# Side-chain replacements in an antibody Fv against a bacterial ABM domain-containing protein

The starting design is an antibody Fv whose heavy chain (HC) and light chain (LC) sit across a mostly helical surface of a bacterial ABM domain-containing protein. All structures and outcomes here are computed, and none has been confirmed by experiment.

Target sequence: MTKFALYVPLEAKPGKEKDVAAFLKSALPLVDAEPGTISWFAIQEGPSSFAIFDTFNDEAGRDAHLNGKVAAALMEKVKTGDLFAKAPQIMKLEIIASKLPK

Starting design: VH: EVHLQQSGPELVKPGASVKMSCKTSGYTSTIGVMHWMKQSHGKSLEWIGGIEDYFRDITYNQKFKVRATLTVGRSSSTAYMDLRSLTSEDSAVYYCVREVSNYLTSEFVWGAGTTVTVSS VL: DIVLTQSPGSLTVSLGQRATISCRASESLELFQLYMLHWYQQKPGQSPKLLIYRASNLDFGIPARFNGSGSGTDFALTINPVEADDVATYFCQQDVRYPSTFGGGTKLEIK

A model of the two together, with the target as the first chain:
Amino acid sequence: MTKFALYVPLEAKPGKEKDVAAFLKSALPLVDAEPGTISWFAIQEGPSSFAIFDTFNDEAGRDAHLNGKVAAALMEKVKTGDLFAKAPQIMKLEIIASKLPK
Amino acid sequence: EVHLQQSGPELVKPGASVKMSCKTSGYTSTIGVMHWMKQSHGKSLEWIGGIEDYFRDITYNQKFKVRATLTVGRSSSTAYMDLRSLTSEDSAVYYCVREVSNYLTSEFVWGAGTTVTVSS
Amino acid sequence: DIVLTQSPGSLTVSLGQRATISCRASESLELFQLYMLHWYQQKPGQSPKLLIYRASNLDFGIPARFNGSGSGTDFALTINPVEADDVATYFCQQDVRYPSTFGGGTKLEIK
């Protein structure tokens, strides 16, 4: 039963929208190696607005993701100042209803 | 456990170049950044730049970008820094530092440093 | 670049007393609701030794008499009680964004 999530809104700098999209796509192999991450979505919300939304069955899976390679890669990209217009925030969420594939 | 082994001291003339190395030993299954730092005698530290493990992106401090080149050996665990057009202001200890940071923790492993002396 | 201003530049205390070192940043050091400020101890001829990461977390093996505090732009390292082994220079570092920058250092001495 999926009970926990993360939401990470990401705003691209002007002219960096394709680079943000490419970075997010390139992170997928790192996510595929995480058994505790049940779903992971890289989302485009508008021309320069992106987000990551991912789900977990328990806090241990969420903590493993936050201690993992995707989180490390994102943190490094933020420090470079190359991609994002502002420092992103990580929102820890509790899922109150869900529908998942069988 | 990760250890960093830096190359030995360098005595060079003004205008020369120096290439120093930093060899990583020990296990790492994480994504990290290899940083280089400069410390002149009795002074604080300055960040020169870093290379990220997975994407191999390189970021330089603009103060050093023209004269410094960071590289990593393909099949070895060795990072290099080439510093060119040296002056007496470049006499310092140069450290490599491996950082592994994620949302939960930050870890930094420092090398012992390479002393560079630029004789006038 | 983010400027870190340490104060005082040097500090003399008696054994067993409290030492407090300030680090002030020119802008917020917050990243992902974490404060990316670290404290190091450096003795002559040695590499810097990490004491505190992310404002308030003790690194492995560091005695509890070292304490980090602060948020936003204002941070402090407290050593209580000060012991003879604590004679060193202390630096703060930010790595919220590149270039990573360091404070000017604080030399701790014992009377």
């Amino acid at each position: 039963m999926t009970k926990f999530a993360l939401y990470v809104p990401l705003e691209a700098k002007p002219g960096k929208e394709k680079d943000v999209a490419a970075f997010l796509k390139s992170a997928l192999p790192l996510v595929d190696a995480e058994p505790g991450t049940i779903s992971w979505f890289a989302i485009q919300e508008g021309p320069s607005s992106f987000a990551i939304f991912d789900t977990f069955n328990d806090e241990a899976g969420r903590d493993a993701h936050l201690n993992g390679k995707v989180a490390a890669a994102l943190m490094e990209k933020v420090k470079t100042g190359d991609l994002f217009a502002k420092a992103p925030q990580i929102m820890k969420l509790e899922i109150i209803a869900s529908k998942l594939p069988k | 456990e990760v250890h960093l082994q830096q190359s030995g001291p360098e005595l060079v003339k003004p205008g020369a170049s120096v290439k120093m190395s930093c060899k990583t030993s020990g296990y790492t299954s994480t994504i990290g950044v290899m940083h280089w730092m400069k410390q002149s005698h009795g002074k604080s530290l300055e960040w020169i730049g870093g290379i990220e493990d997975y994407f191999r992106d390189i970021t330089y401090n603009q103060k050093f970008k023209v004269r410094a080149t960071l590289t990593v050996g393909r099949s070895s665990s060795t990072a290099y820094m080439d510093l060119r057009s040296l002056t007496s202001e470049d006499s310092a200890v140069y450290y490599c530092v491996r950082e592994v940071s994620n949302y939960l923790t930050s870890e930094f492993v420092w090398g012992a440093g390479t002393t560079v002396t630029v004789s006038s | 670049d983010i400027v870190l201003t340490q104060s005082p530049g040097s500090l003399t205390v008696s054994l067993g007393q409290r030492a407090t070192i300030s680090c002030r940043a020119s802008e917020s050091l917050e990243l992902f609701q974490l404060y990316m400020l670290h404290w190091y101890q450096q003795k002559p001829g040695q590499s810097p030794k990490l004491l505190i990461y992310r404002a308030s977390n003790l690194d492995f093996g560091i005695p509890a008499r070292f304490n980090g505090s602060g948020s936003g732009t204002d941070f402090a390292l407290t050593i209580n009680p000060v012991e003879a082994d604590d004679v060193a220079t202390y630096f703060c570092q930010q790595d919220v964004r590149y270039p990573s920058t360091f404070g000017g250092g604080t030399k701790l001495e014992i009377k």

Numbering runs sequentially along each chain and follows no antibody scheme. Binder residues are marked HC or LC, and unmarked residues belong to the target.

HC I31, HC Y54 and HC F55 cover the hydrophobic pair F23 and L30, while the third heavy-chain loop lies against L66 and N67. Along a charged helical stretch, HC D57 pairs with K77, HC E99 and LC D95 pair with K79, and LC Y98 hydrogen-bonds to E76. LC F32 lies between this helix and the target loop from P88 to I90. Each trial modifies the best design so far, called the parent.

1. For the HC N102H/LC Y98Q variant, predicted binding deteriorates sharply. Histidine keeps the hydrogen bond to the N67 backbone but loses the one to its side chain. Glutamine still meets K79 and T80, yet gives up the tyrosine's packing and hydrogen bond with E76, and HC E52 also leaves E76. Either replacement could be responsible.

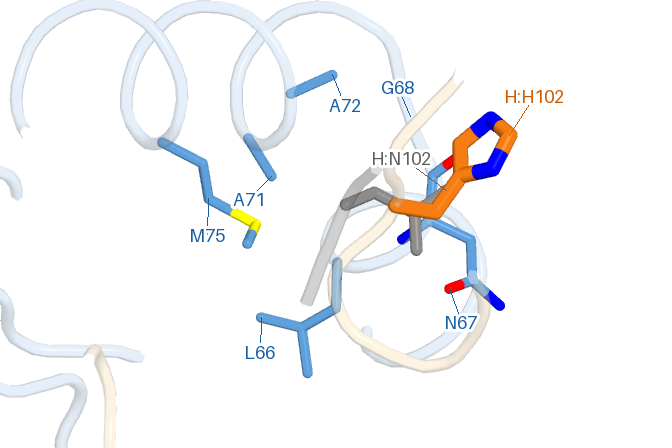
HC N102H near N67 and A71, with the old side chain gray, the new one orange and target residues blue. In every panel, a dashed line is a polar contact in that particular model; the discussion ignores those that don't recur across predictions.

2. Incorporating HC D57E is expected to leave affinity about the same. Glutamate preserves the salt bridge with K77, suggesting that the flexible lysine accommodates either length of acid. The parent is retained.

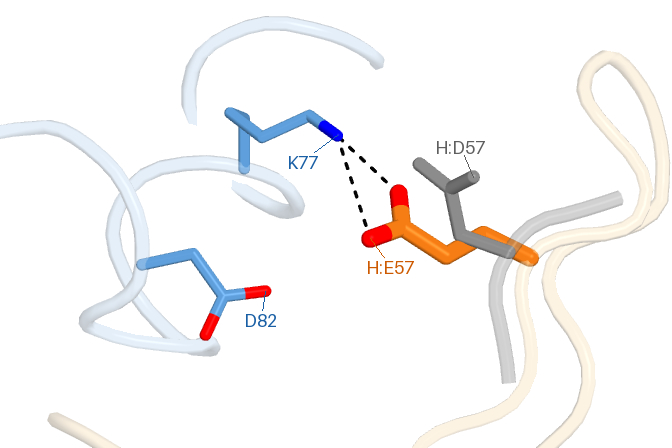
HC D57E with target K77 and D82.

3. The main prediction for HC N102R/LC F32R is that it greatly weakens the interaction. The variant has no reliable pose, so its contacts cannot be read. In the parent, the asparagine bonds to N67 and the phenylalanine lies among L74, M75, V78 and I90. A long, charged arginine may suit either setting poorly.

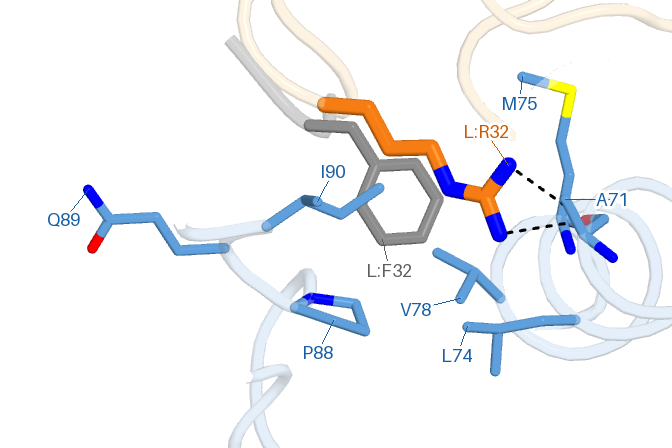
LC F32R with target L74, M75, V78 and I90.

4. Following LC D95F, the modelled complex shows impaired binding. The salt bridge to K79 disappears, and the phenyl ring only grazes that lysine. LC R97 comes to rest against K79, but this apparently cannot replace a complementary charge.

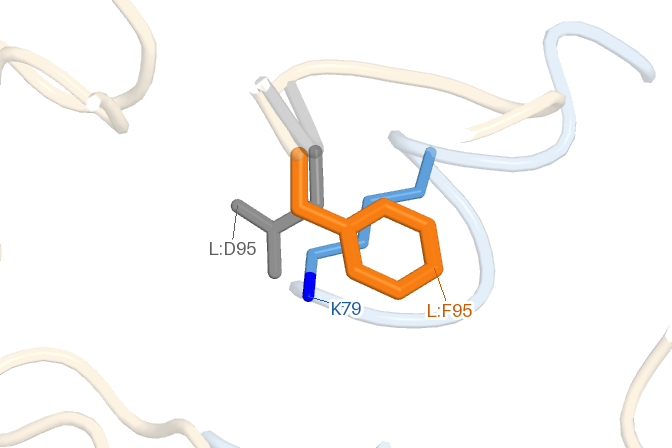
LC D95F beside target K79.

5. For LC R54M/LC D95Q, computed binding falls steeply, and no dependable placement emerges. The original arginine only brushes M75, whereas the aspartate pairs with K79. Losing that charge is the likelier cause, given trial 4, although the methionine may contribute.

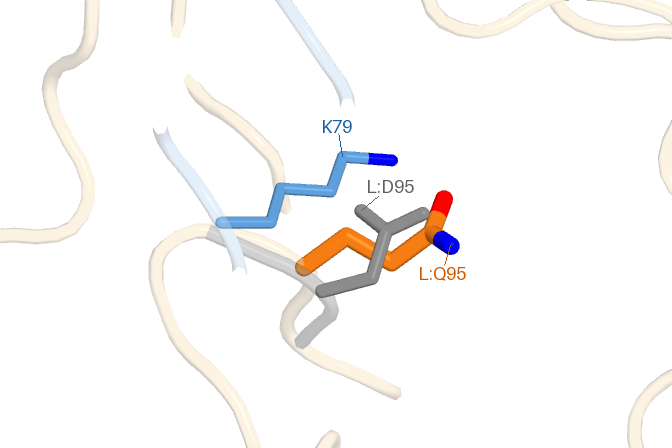
LC D95Q beside target K79, with the variant laid onto the parent's pose.

6. Incorporating HC F55T/LC Y98D is predicted to reduce affinity greatly, leaving the bound arrangement uncertain. The pair removes the aromatic rings that lie against F23 and against E76, K79 and T80. Aspartate might also be repelled by E76, but these possible costs cannot be separated.

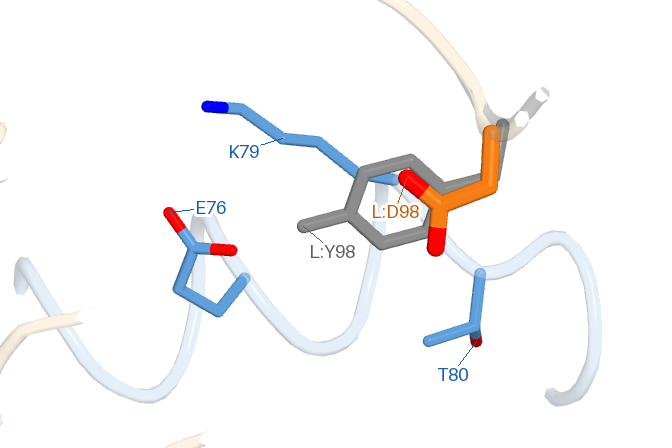
LC Y98D with target E76, K79 and T80.

7. The point about HC Y54F/HC S101R is that it weakens the modelled interaction. Phenylalanine keeps the contact with L30. Where serine scarcely reaches A72, arginine spreads across A72, M75, E76 and K79, forming a salt bridge with E76 but approaching the like charge of K79. New backbone hydrogen bonds appear at N67 and K79, while HC I31 leaves L30 and HC V33 leaves E76. Repulsion and displaced neighbours may outweigh the gains, though the missing hydroxyl could also matter.

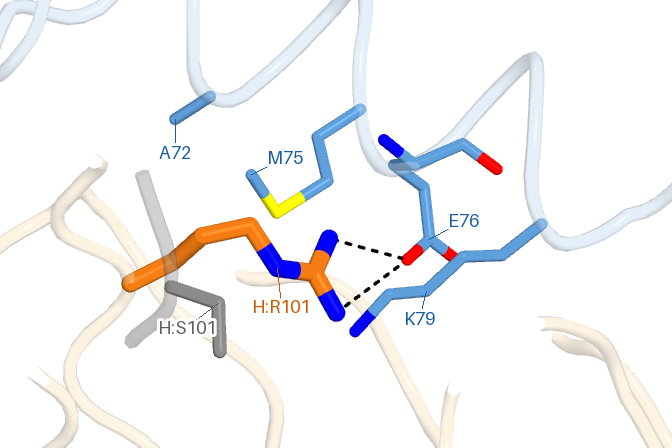
HC S101R with target A72, M75, E76 and K79.

8. Following HC S101T/LC R97Q, the complex shows essentially unchanged predicted binding. Threonine trades a faint contact with A72 for packing against M75, and glutamine stays at the fringe of K79, as arginine does. Both positions seem to tolerate modest changes. The starting design remains the parent.

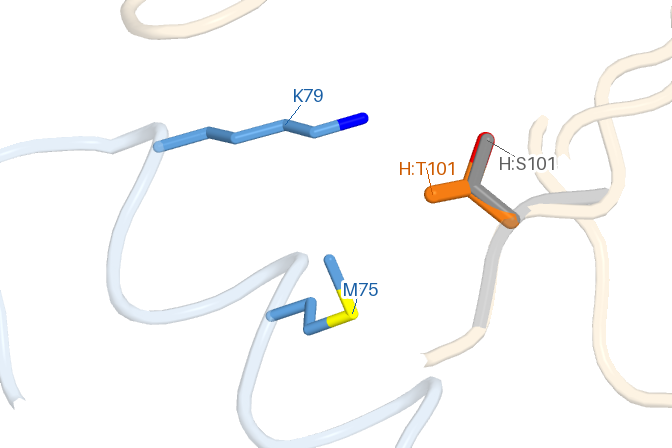
HC S101T with target M75 and K79.

9. For the HC F55Y/LC F32D variant, binding is predicted to improve. Tyrosine stays against F23 and adds hydrogen bonds to S26 and the F23 backbone. Aspartate gives up the ring's contacts with L74, M75, V78 and P88, but remains by Q89 and bonds to the I90 backbone. HC N102 and HC Y103 also gain contact with A71. The new bonds plausibly offset the lost hydrophobic packing, though neither replacement can be credited alone. Both pass into the new parent.

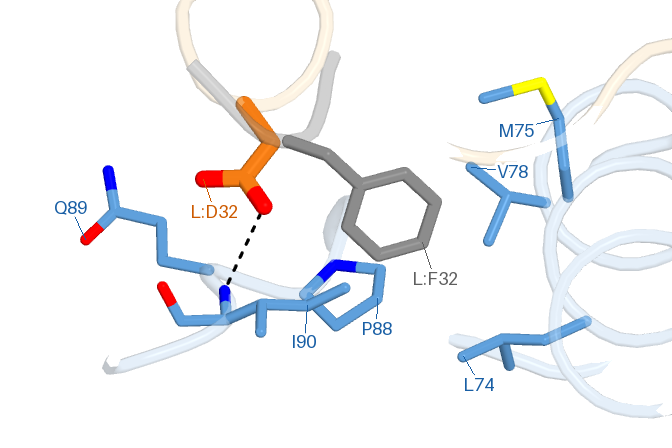
LC F32D with target M75, V78, Q89 and I90.

10. Incorporating HC S29W/LC L31W makes little difference to computed affinity. HC W29 hardly meets K69, like the serine in this parent. LC W31 extends the leucine's V78 contact to M75 and A87 and bonds to the P88 backbone, but the third heavy-chain loop loses contacts with A71 and A72. Gains and losses may cancel, and neither tryptophan is kept.

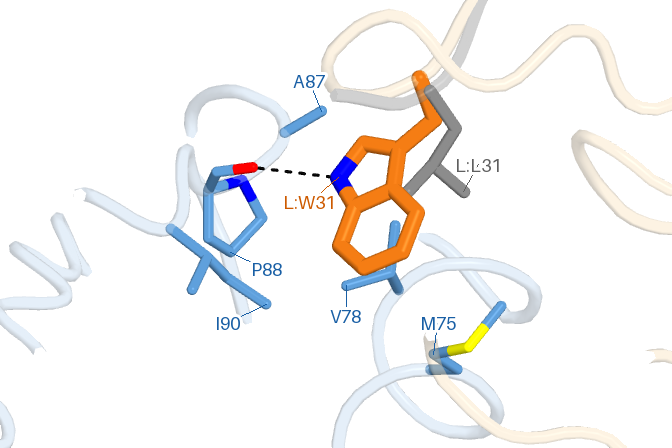
LC L31W with target M75, V78, A87 and P88.

11. The expected effect of HC S29D/LC D32G is a stronger interaction. HC D29 turns a marginal contact with K69 into a salt bridge, offering a charge that tryptophan lacks. Glycine gives up the aspartate's bond to I90 but bonds to Q89 through its own backbone, while LC Q33 takes over at the I90 backbone and LC L31 reaches A87. The charge pair and the resettled loop may both help. This variant becomes the parent.

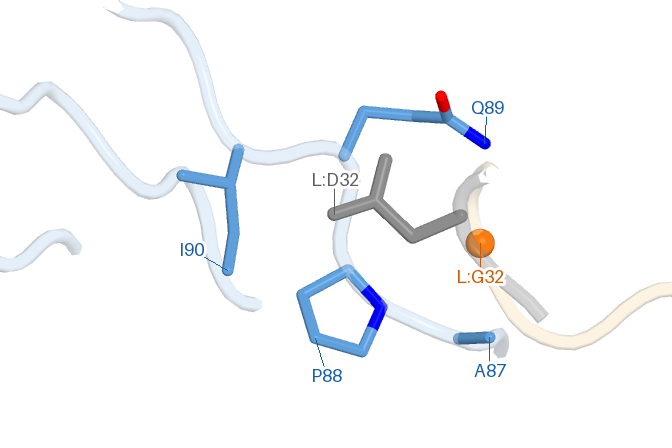
LC D32G with target A87, P88, Q89 and I90.

12. Following HC T30K/HC I31P, the modelled complex shows severely impaired binding. Threonine only skims K69, and lysine only skims N67. Proline keeps the isoleucine's contact with K69 but loses L30, and the HC D29 salt bridge breaks. Proline's restricted backbone may distort the loop, and a positive charge near K69 may add to the cost.

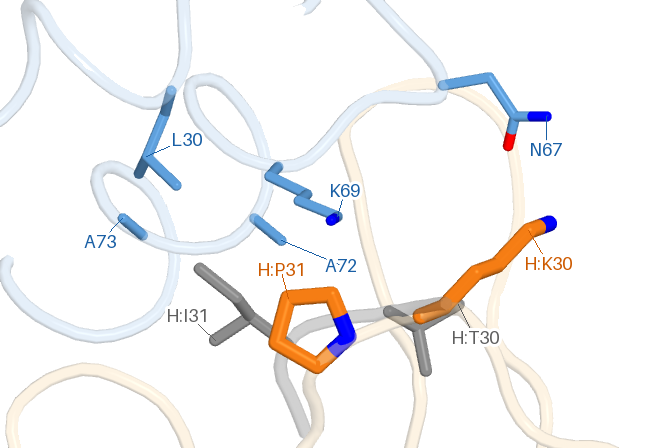
HC T30K/HC I31P with target L30, N67 and K69.

13. For HC D57L/LC G32S, predicted binding persists at about the same level. Leucine exchanges the K77 salt bridge for packing against that lysine, whose long hydrocarbon stem can suit a nonpolar partner. Serine bonds to the P88 backbone in place of glycine's bond to Q89, and LC L31 loses A87. The exchanges appear even overall, and the parent stays.

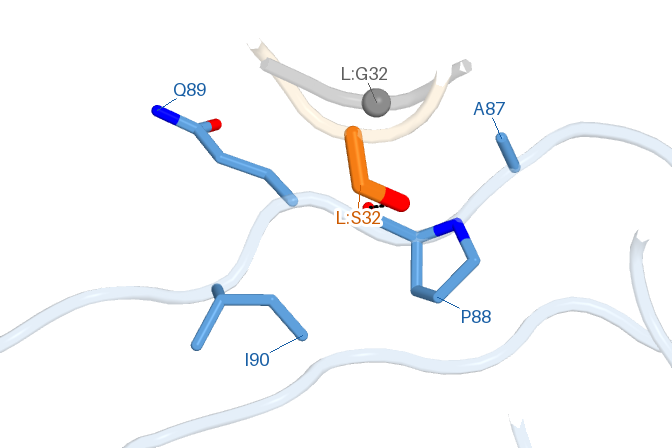
LC G32S with target A87, P88, Q89 and I90.

14. Incorporating HC L104I is predicted to boost affinity. Isoleucine keeps the leucine's contacts with L66 and N67 and drops the one with D63. The gain belongs to this replacement alone, but the contacts do not explain it. Branching nearer the backbone might steady the loop. The variant becomes the parent.

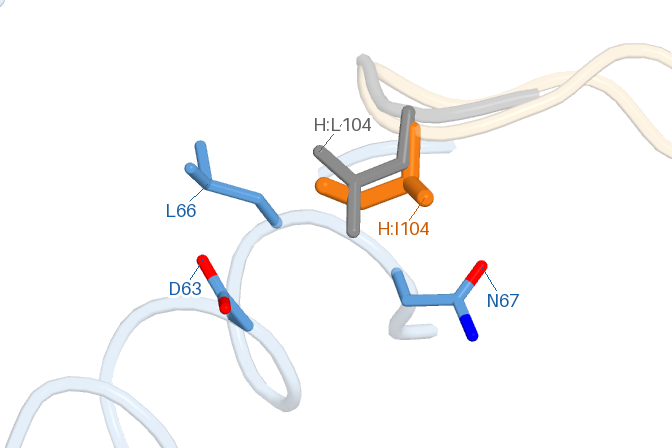
HC L104I with target D63, L66 and N67.

15. The computed result for HC V33R/LC L34F is a weaker interaction. Arginine adds a salt bridge to the valine's packing against E76, and phenylalanine turns a slight touch on M75 into fuller contact. However, LC M36 loses M75, HC N102 loses L66, and LC Y98 loses its backbone hydrogen bond with K79. The larger side chains may crowd their neighbours, and neither is kept.

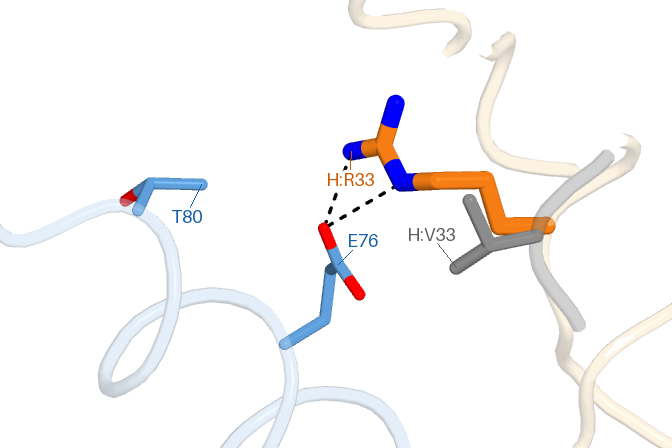
HC V33R with target E76 and T80.

The best design is that of trial 14, which differs from the start by HC S29D/HC F55Y/HC L104I/LC F32G. It is predicted to bind far better than the starting design, and its interface is modelled with confidence.

Final design: VH: EVHLQQSGPELVKPGASVKMSCKTSGYTDTIGVMHWMKQSHGKSLEWIGGIEDYYRDITYNQKFKVRATLTVGRSSSTAYMDLRSLTSEDSAVYYCVREVSNYITSEFVWGAGTTVTVSS VL: DIVLTQSPGSLTVSLGQRATISCRASESLELGQLYMLHWYQQKPGQSPKLLIYRASNLDFGIPARFNGSGSGTDFALTINPVEADDVATYFCQQDVRYPSTFGGGTKLEIK

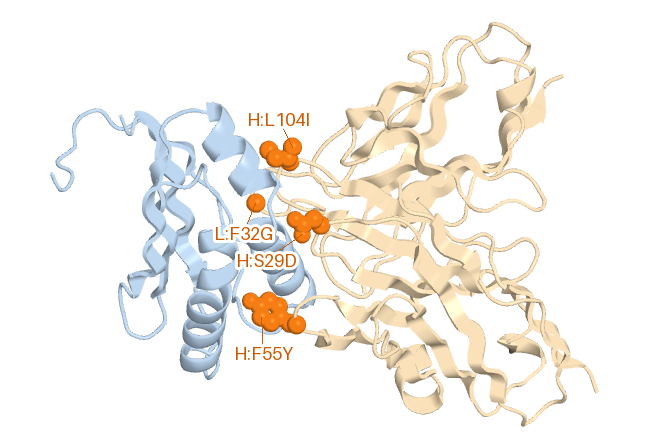
The whole final complex, with the target pale blue, the binder pale orange and side chains that differ from the start as orange spheres.

The predictions favor a binder that meets this target's lysines with acids: HC D29 at K69, and LC D95 with HC E99 at K79. K77 seems less demanding, accepting aspartate, glutamate or, in a paired trial, leucine at HC 57. Around F23 and L30, the favored design uses hydrophobic HC I31 and aromatic HC Y54 and HC Y55, the last also bonding to S26. LC Y98 similarly combines packing with a hydrogen bond at E76. At L66 and N67, the interface rests on the amide of HC N102, the ring and backbone of HC Y103, and isoleucine in preference to leucine at HC 104. A small residue at LC 32 suffices beside the P88 to I90 loop.

The predictions argue against removing the charge at LC 95. On the less direct evidence of paired replacements, they also disfavor proline at HC 31, larger residues at HC 102, loss of the ring at LC 98, and arginine at HC 33 or HC 101, where a new salt bridge to E76 comes with the loss of existing contacts.